Target, the hydrogenase maturation factor HypA from a BD1-7 clade bacterium: MHEVSLAENLIECIEQQAQKNRFERVEKINVEVGELSCVDPGALEFALQALAEGTVIEGASLEIGIVPGQLQCRACRHTYHANTVYTPCPECHQTGSKKIGGDDAQLIAIYVANCENETPGENSAIR

Starting design, an 82-residue minibinder: QRDAEADRYSMRILIASLGGRIYVFTLRSEELRHVPEDARFTPEPLPRPTPARASRLRYRADGVDYVLYFDADGRLVERVRQ

The predicted pose of the binder on its target:
Amino acid sequence: MHEVSLAENLIECIEQQAQKNRFERVEKINVEVGELSCVDPGALEFALQALAEGTVIEGASLEIGIVPGQLQCRACRHTYHANTVYTPCPECHQTGSKKIGGDDAQLIAIYVANCENETPGENSAIR
Amino acid sequence: QRDAEADRYSMRILIASLGGRIYVFTLRSEELRHVPEDARFTPEPLPRPTPARASRLRYRADGVDYVLYFDADGRLVERVRQ
Repeated sequence: MHEVSLAENLIECIEQQAQKNRFERVEKINVEVGELSCVDPGALEFALQALAEGTVIEGASLEIGIVPGQLQCRACRHTYHANTVYTPCPECHQTGSKKIGGDDAQLIAIYVANCENETPGENSAIR
Repeated sequence: QRDAEADRYSMRILIASLGGRIYVFTLRSEELRHVPEDARFTPEPLPRPTPARASRLRYRADGVDYVLYFDADGRLVERVRQ
């Protein structure tokens, strides 16, 4: 499944950032997926959750959002929402519009907690 | 004005895949104080990058547009109000 490979690559990148920036745990992950991309956000969410154990993202809250697809007509310059790149312009009915939003890019934000904000049941036990 | 949720995180790291390249943007706790937690970022490579300005993020807060410039290591070097 392509989303599993993407999730593996994302986790590896995050693990590399953990080594570079010296953190051991991610608190939150926000992922944005373009609506015009071939990535299924539900499948990506499932893959990330399934692969998280034993990694720096284990236990992190995960939010996945969709960036709305937007096209701009090359003929009349009208901008419009689309869920596929093949949607004709609603004004002039031409096809082949330019992608201007929600394309193939993915943006991942990871949030690293302050150590003092971790409050286990045994407060002050973490070093 | 101080955002209490910004004090919760020591850093926020953004990872963007653009044109087949991976870009990393690191915002540390001091820098997070000036960026709303709910900010939506638009990552962009620069057409003529330099070591001091290799990429940028755009965001909007309180009706104002901002640009964050990052060096080649993904470290913030400048915040510009548009």

The binder's first strand pairs with the target strand running from Gln106 to Val112, and its side chains reach a neighbouring target helix bearing Cys13, Gln17 and Asn21. The structures, and every gain, loss or unchanged result below, are estimated by computation rather than measured. Each step makes substitutions in the baseline, the best binder so far.

## Step 1: positions 10 and 12

Q: In the binder's first strand, Ser10 hydrogen-bonds with target Val112 and Asn114, and Arg12 lies against target Tyr111. What does Ser10Asn + Arg12Glu do?

A: The modelled interface deteriorates sharply. No reliable pose emerges, so new contacts cannot be read. Glutamate may cover the tyrosine ring less well than arginine's long, cationic side chain, but the substitutions are not separated.

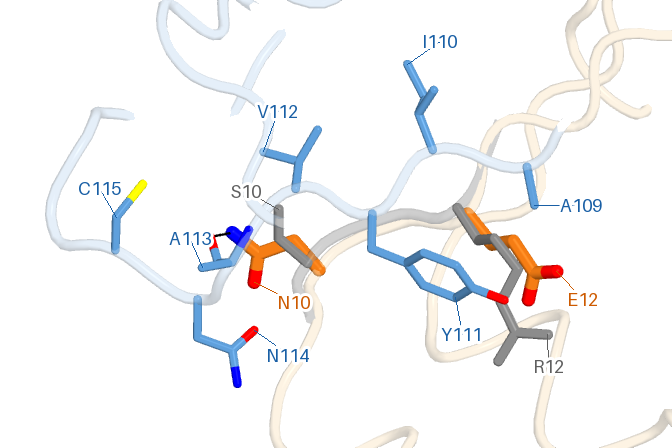
Ser10Asn + Arg12Glu near target Tyr111, Val112 and Asn114, with old side chains gray, new ones orange and target residues blue. Each close-up shows one of several predicted models, with close polar atoms joined by dashes; the discussion ignores those that don't recur across predictions.

## Step 2: positions 9 and 11

Q: Binder loop residue Tyr9 rests on target Glu27, Tyr111 and Val112, while strand residue Met11 contacts target Asn21, Phe23 and Val112. How does Tyr9Gly + Met11Ile fare?

A: The modelled interface deteriorates. Both new residues reach target Cys115, and Ile11 keeps the backbone bond to Val112, but the old side-chain packing disappears, along with backbone bonds from binder residues 7, 8 and 10. Removing a ring and shortening a flexible side chain probably loosens this end of the pairing.

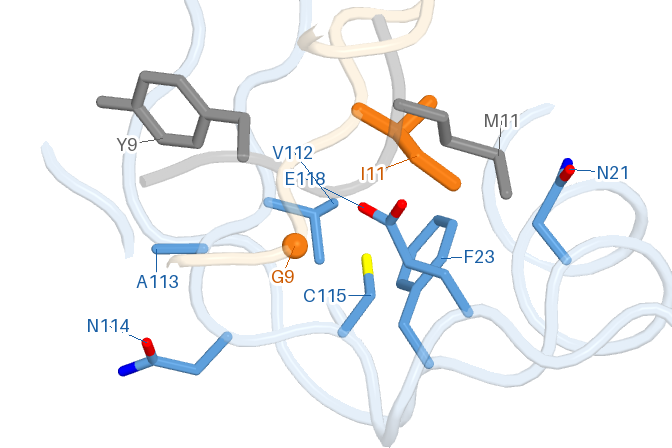
Tyr9Gly + Met11Ile near target Asn21, Phe23, Val112 and Cys115.

## Step 3: positions 17 and 30

Q: Binder Ser17, in the first strand, pairs through its backbone with target Gln106, and helix residue Glu30 has no lasting target contact. What follows from Ser17Arg + Glu30Asp?

A: The modelled interface improves, and this becomes the baseline. Arg17 only grazes target Asp104 and Gln106, Asp30 makes no lasting contact, and binder Leu14 loses its packing with target Ala109. A positive charge near Asp104 may help, though the contacts do not clearly explain the gain.

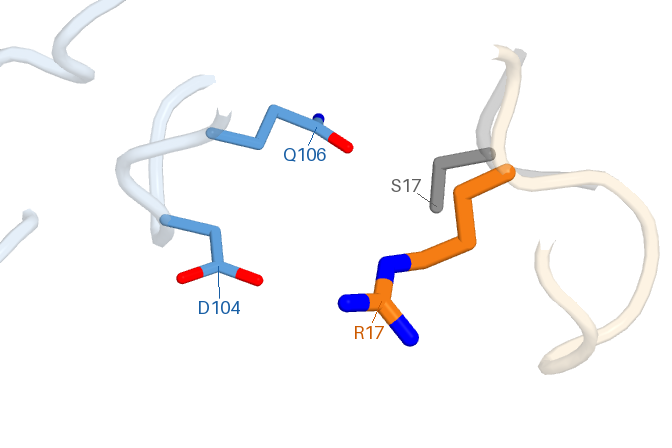
Ser17Arg near target Asp104 and Gln106, with the old binder laid onto the new pose.

## Step 4: positions 18 and 41

Q: In this baseline, neither binder Leu18, in the first strand, nor Phe41, in a loop, holds a steady target contact. What is the effect of Leu18Gln + Phe41Leu?

A: This pair makes the modelled interface deteriorate. Neither new residue engages the target, although binder Arg17 now lies against target Gln106. The contacts leave the loss unexplained; the phenyl ring may have supported the binder's own fold.

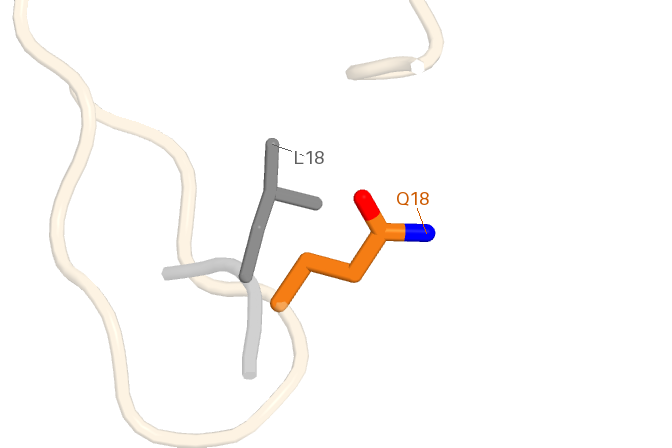
Leu18Gln, with no target residue close enough to draw.

## Step 5: positions 18 and 81

Q: Binder Arg81, in the fifth strand, lacks a steady target contact, as does Leu18. How does Leu18Gln + Arg81Glu compare?

A: Again the modelled interface deteriorates. Neither Gln18 nor Glu81 settles against the target. Adding negative charge could be unfavorable against this acidic protein, but no contact shows it.

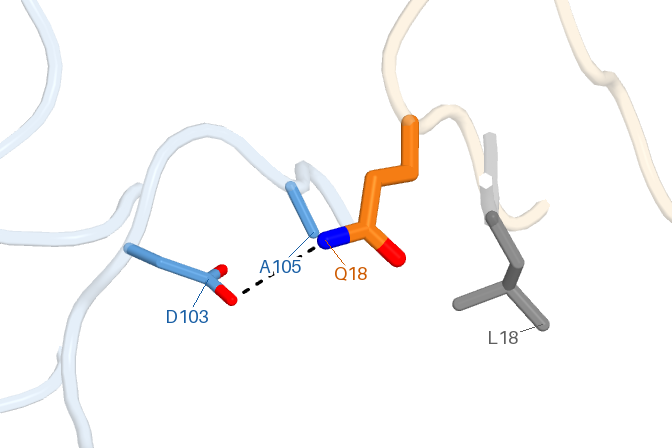
Leu18Gln near target Asp103 and Ala105, with the old binder laid onto the new pose.

## Step 6: positions 7 and 26

Q: Binder loop residue Asp7 brushes target Asn114, and second-strand Thr26 brushes target Asn21. What comes of Asp7Gln + Thr26Gln?

A: The modelled interface deteriorates markedly. Gln7 forms a backbone hydrogen bond to Asn114, and Gln26 stays in light contact with Asn21, which does not account for such a drop. Losing threonine, a good strand former, might unsettle the binder's sheet.

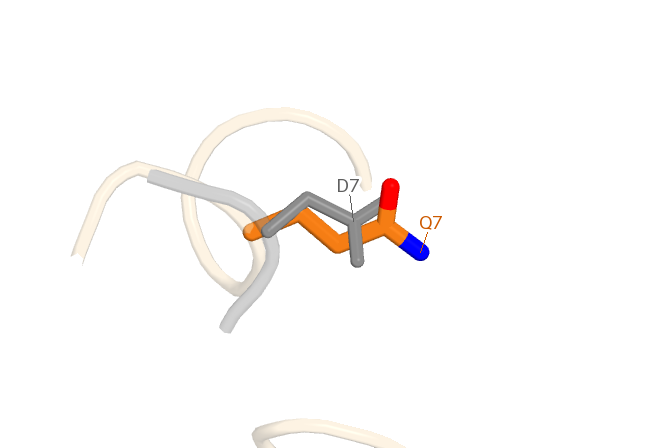
Asp7Gln, with no target residue near enough to show.

## Step 7: positions 18 and 23

Q: Binder Tyr23, in the second strand, has no lasting target contact, and neither does Leu18. What happens with Leu18Gln + Tyr23Gln?

A: Here the modelled interface improves, and both substitutions join the baseline. Gln18 hydrogen-bonds with target Asp103 and Asp104 and sits against Ala105, while binder Leu14 regains target Ala109. Gln23 stays out of contact.

An amide can donate hydrogen bonds to this acidic loop, which leucine's side chain cannot. Yet Gln18 made no such bonds in steps 4 and 5. Either Tyr23Gln helps it into place or its earlier partners hindered it, so the credit belongs to the pair.

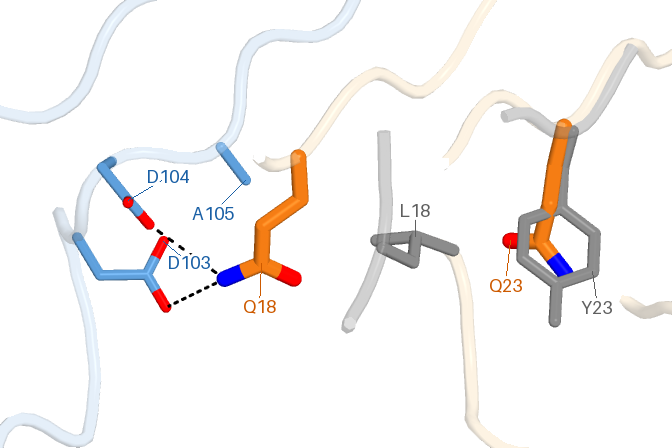
Leu18Gln + Tyr23Gln with target Asp103, Asp104 and Ala105, the old binder laid onto the new pose.

## Step 8: positions 34 and 47

Q: Binder His34, in the helix, and Pro47, in a loop, make no steady contact with the target. What does His34Leu + Pro47Asp bring?

A: The result is a deterioration of the modelled interface. Neither replacement engages the target, so any cause is probably indirect, perhaps a loop made floppier without its proline.

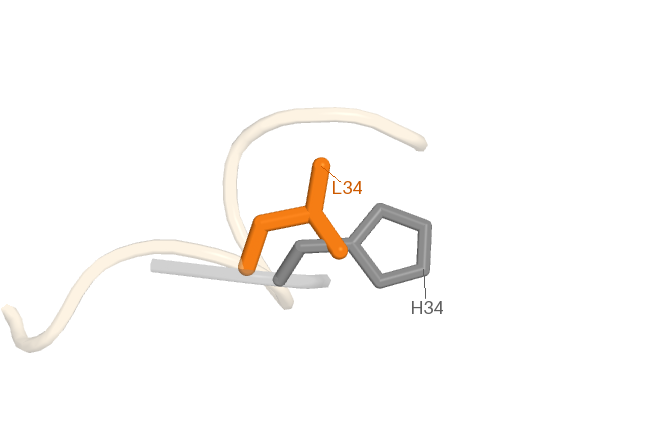
His34Leu, with no target residue within drawing distance.

## Step 9: positions 8 and 16

Q: Binder loop residue Arg8 forms a salt bridge with target Glu27, and first-strand Ala16 lightly touches target Gln106 and Leu107. How does Arg8Tyr + Ala16Phe perform?

A: The modelled interface deteriorates. Phe16 gains packing against Leu107, but Tyr8 merely skims target Val112, Ala113 and Asn114. A neutral ring cannot replace the charge pair, whose loss plausibly outweighs the added hydrophobic contact.

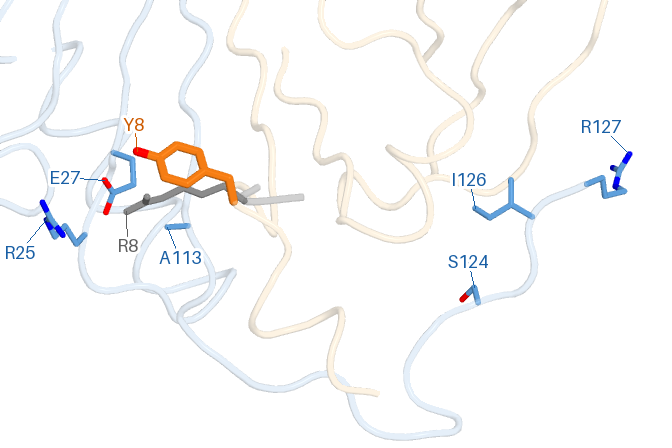
Arg8Tyr near target Arg25, Glu27 and Ala113.

## Step 10: positions 15 and 41

Q: Binder Ile15, in the first strand, nestles against target Cys13 and Ile108 and pairs with the Ile108 backbone. Loop residue Phe41 now grazes target Leu107. What about Ile15Phe + Phe41Gly?

A: The modelled interface deteriorates severely, leaving no trustworthy pose. Phenylalanine may be too bulky for the space between the target's helix and strand. However, step 4 also lost ground on replacing Phe41, so either substitution could be responsible.

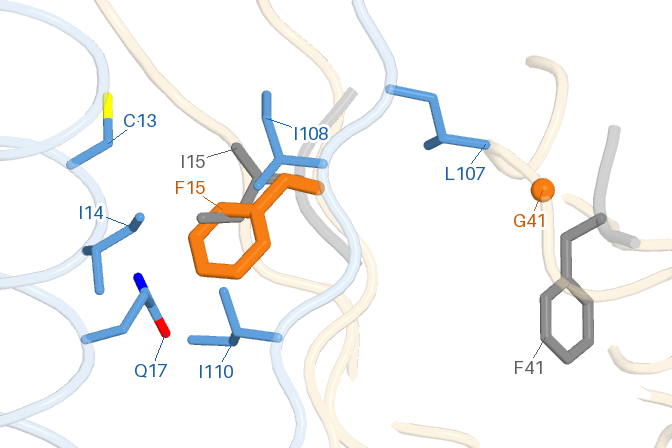
Ile15Phe + Phe41Gly with target Cys13, Leu107 and Ile108, the variant laid onto the earlier design's pose.

## Step 11: positions 5 and 28

Q: Binder loop residue Glu5 has no steady target contact, while second-strand Arg28 hydrogen-bonds to target Asn21. What does Glu5Lys + Arg28Gln do?

A: The modelled interface is essentially unchanged, and the baseline stays. Neither new residue holds a contact. The bond to Asn21 therefore seems dispensable, unless Lys5 compensates indirectly.

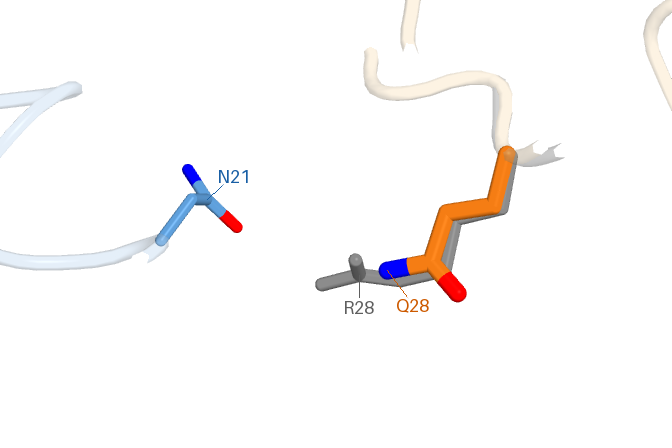
Arg28Gln beside target Asn21.

## Step 12: positions 16 and 28

Q: Binder Ala16 skims target Gln106 and Leu107, and Arg28 bonds to target Asn21. How does Ala16Gly + Arg28Glu turn out?

A: With these substitutions the modelled interface deteriorates. Gly16 keeps the light contacts, and Glu28 loses Asn21. Since step 11 tolerated losing that bond, likelier causes are glycine's flexibility within the pairing strand or the new negative charge.

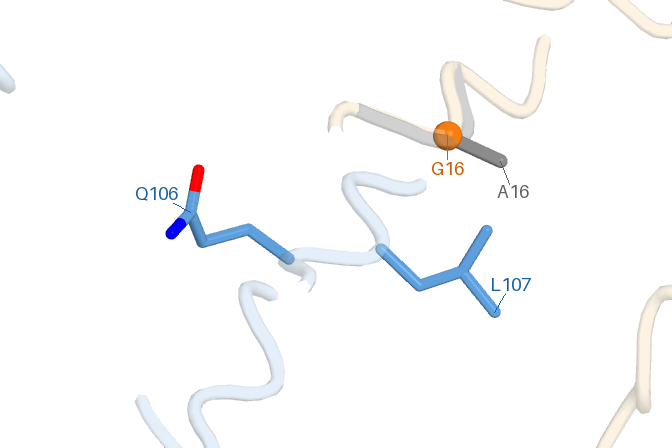
Ala16Gly beside target Gln106 and Leu107.

## Step 13: positions 24 and 43

Q: Binder Val24, in the second strand, rests against target Gln17, and loop residue Pro43 against target Leu107. What results from Val24Arg + Pro43Lys?

A: The modelled interface deteriorates steeply. No dependable pose is found. Both substitutions put long, charged side chains where compact nonpolar ones fitted, which probably disrupts packing at one or both places.

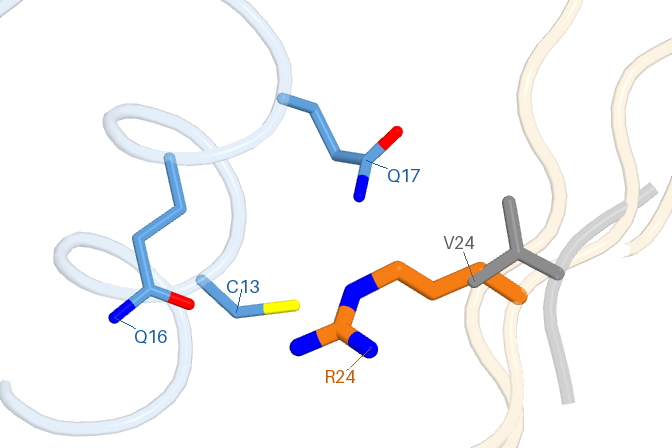
Val24Arg near target Cys13, Gln16 and Gln17.

## Step 14: positions 7 and 33

Q: Binder loop residue Asp7 and helix residue Arg33 have no lasting target contacts in this baseline. What is the effect of Asp7Trp + Arg33Phe?

A: A large deterioration of the modelled interface follows. Neither aromatic residue finds a steady partner, so the contacts offer no explanation. Step 6 also fell sharply on replacing Asp7, hinting that it may help shape its loop.

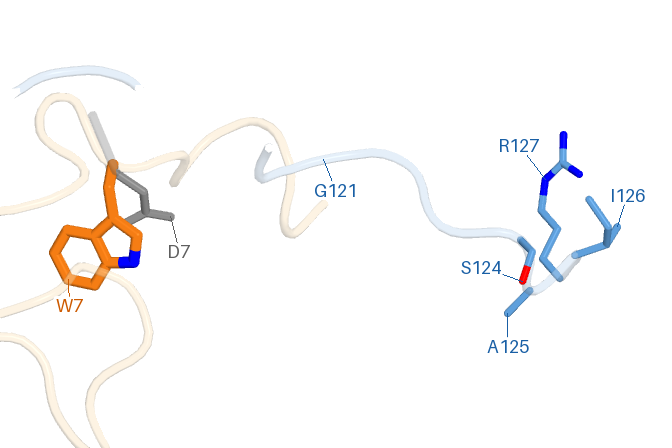
Asp7Trp near target Ser124, Ile126 and Arg127.

## Step 15: positions 5 and 32

Q: Neither binder Glu5, in a loop, nor Leu32, in the helix, holds on to the target. How does Glu5Arg + Leu32Arg fare?

A: The modelled interface deteriorates greatly. Neither arginine makes a lasting contact, and the cause is unclear. Evidently, adding positive charge is no general recipe for this acidic target.

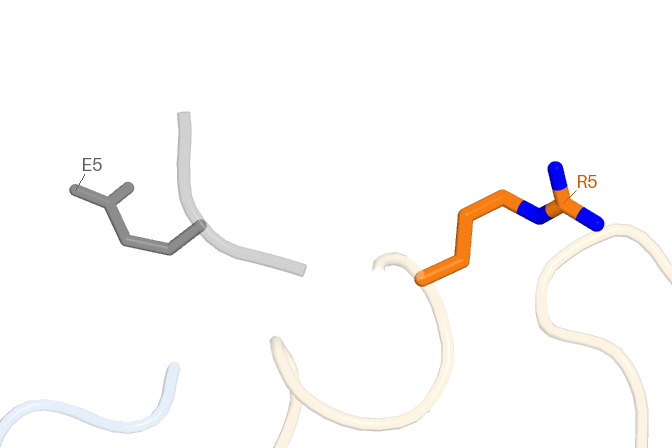
Glu5Arg, with the old binder laid onto the new pose and no target residue close enough to draw.

## Step 16: positions 16 and 32

Q: Binder Ala16 lightly meets target Gln106 and Leu107, while Leu32 has no steady contact. What comes of Ala16Leu + Leu32Glu?

A: The modelled interface holds about level, so the pair is not kept. Leu16 presses against target Leu107, and Glu32 grazes target Tyr111. Binder Ile15, Arg17 and Glu37 also gain packing with target Ile14, Leu6 and Tyr111, respectively. As in step 9, filling the space beside Leu107 brings no net gain.

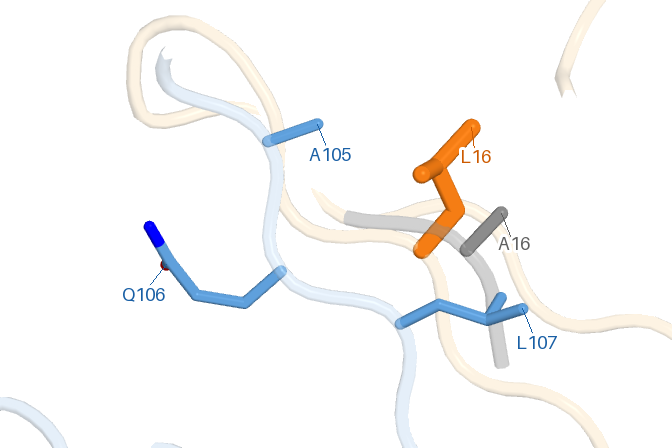
Ala16Leu near target Ala105, Gln106 and Leu107.

## Step 17: positions 10 and 29

Q: Binder Ser10 bonds to the backbone of target Val112 through both its backbone and its side chain, and helix residue Ser29 has no steady contact. What does Ser10Asp + Ser29Asp do?

A: Little changes in the modelled interface, and the baseline stands. Asp10 keeps the backbone pairing, lies against target Ala113 and Asn114, and bonds to the Asn114 backbone. Asp29 makes no lasting contact, and binder Met11 loses its packing with Val112, so gains and losses may cancel. This tolerance at position 10 points toward Arg12Glu as the problem in step 1, without proving it.

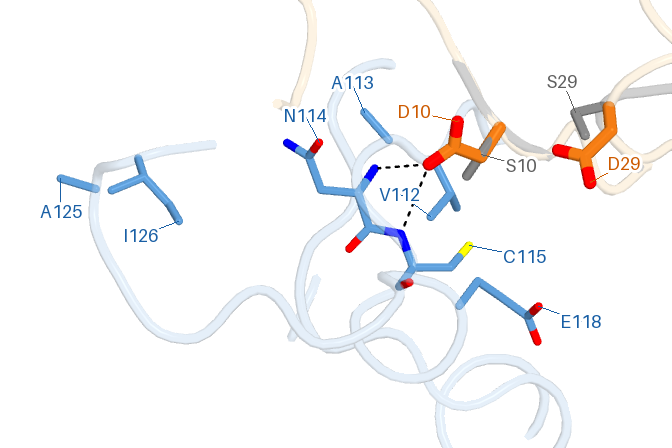
Ser10Asp + Ser29Asp with target Val112, Ala113 and Asn114.

## What this target wants

The best design comes from step 7 and carries Ser17Arg + Leu18Gln + Tyr23Gln + Glu30Asp. Its modelled interface is much improved over the start, and its pose is predicted with confidence.

Final sequence: QRDAEADRYSMRILIARQGGRIQVFTLRSDELRHVPEDARFTPEPLPRPTPARASRLRYRADGVDYVLYFDADGRLVERVRQ

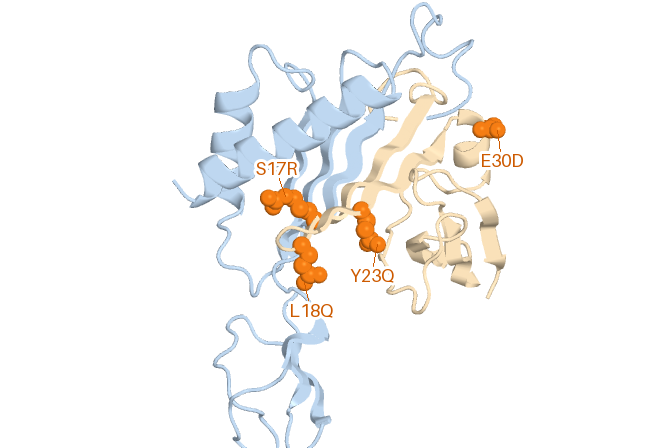
The whole final complex, with the target pale blue, the binder pale orange and side chains that differ from the start as orange spheres.

The predictions favor a binder strand whose residues 10, 11, 13, 15 and 17 pair with the backbone of target Val112, Ile110, Ile108 and Gln106. Its middle suits nonpolar side chains: Met11 against target Asn21 and Val112, Ile13 against Gln17, Phe23 and Ile110, Leu14 against Ala109, and Ile15 against Cys13 and Ile108. Compact binder residues Val24 and Pro43 flank it.

Toward the ends, the models favor polar partners. Binder Arg8 pairs with target Glu27, while binder Tyr9 and Arg12 cover target Tyr111. At the other end, binder Arg17 bonds to target Gln106, and binder Gln18 to target Asp103 and Asp104, a contact seen only alongside Gln23. Binder Arg40 adds a salt bridge with target Glu32. Positions 10 and 28 appear more forgiving.

Because substitutions came in pairs, the cautions are inferences. The predictions disfavor glycine in or beside the pairing strand, a bulky ring at 15, long charged side chains at 24 and 43, and giving up Arg8 or Arg12. They also advise care with Asp7 and Phe41, which may matter despite making little contact with the target.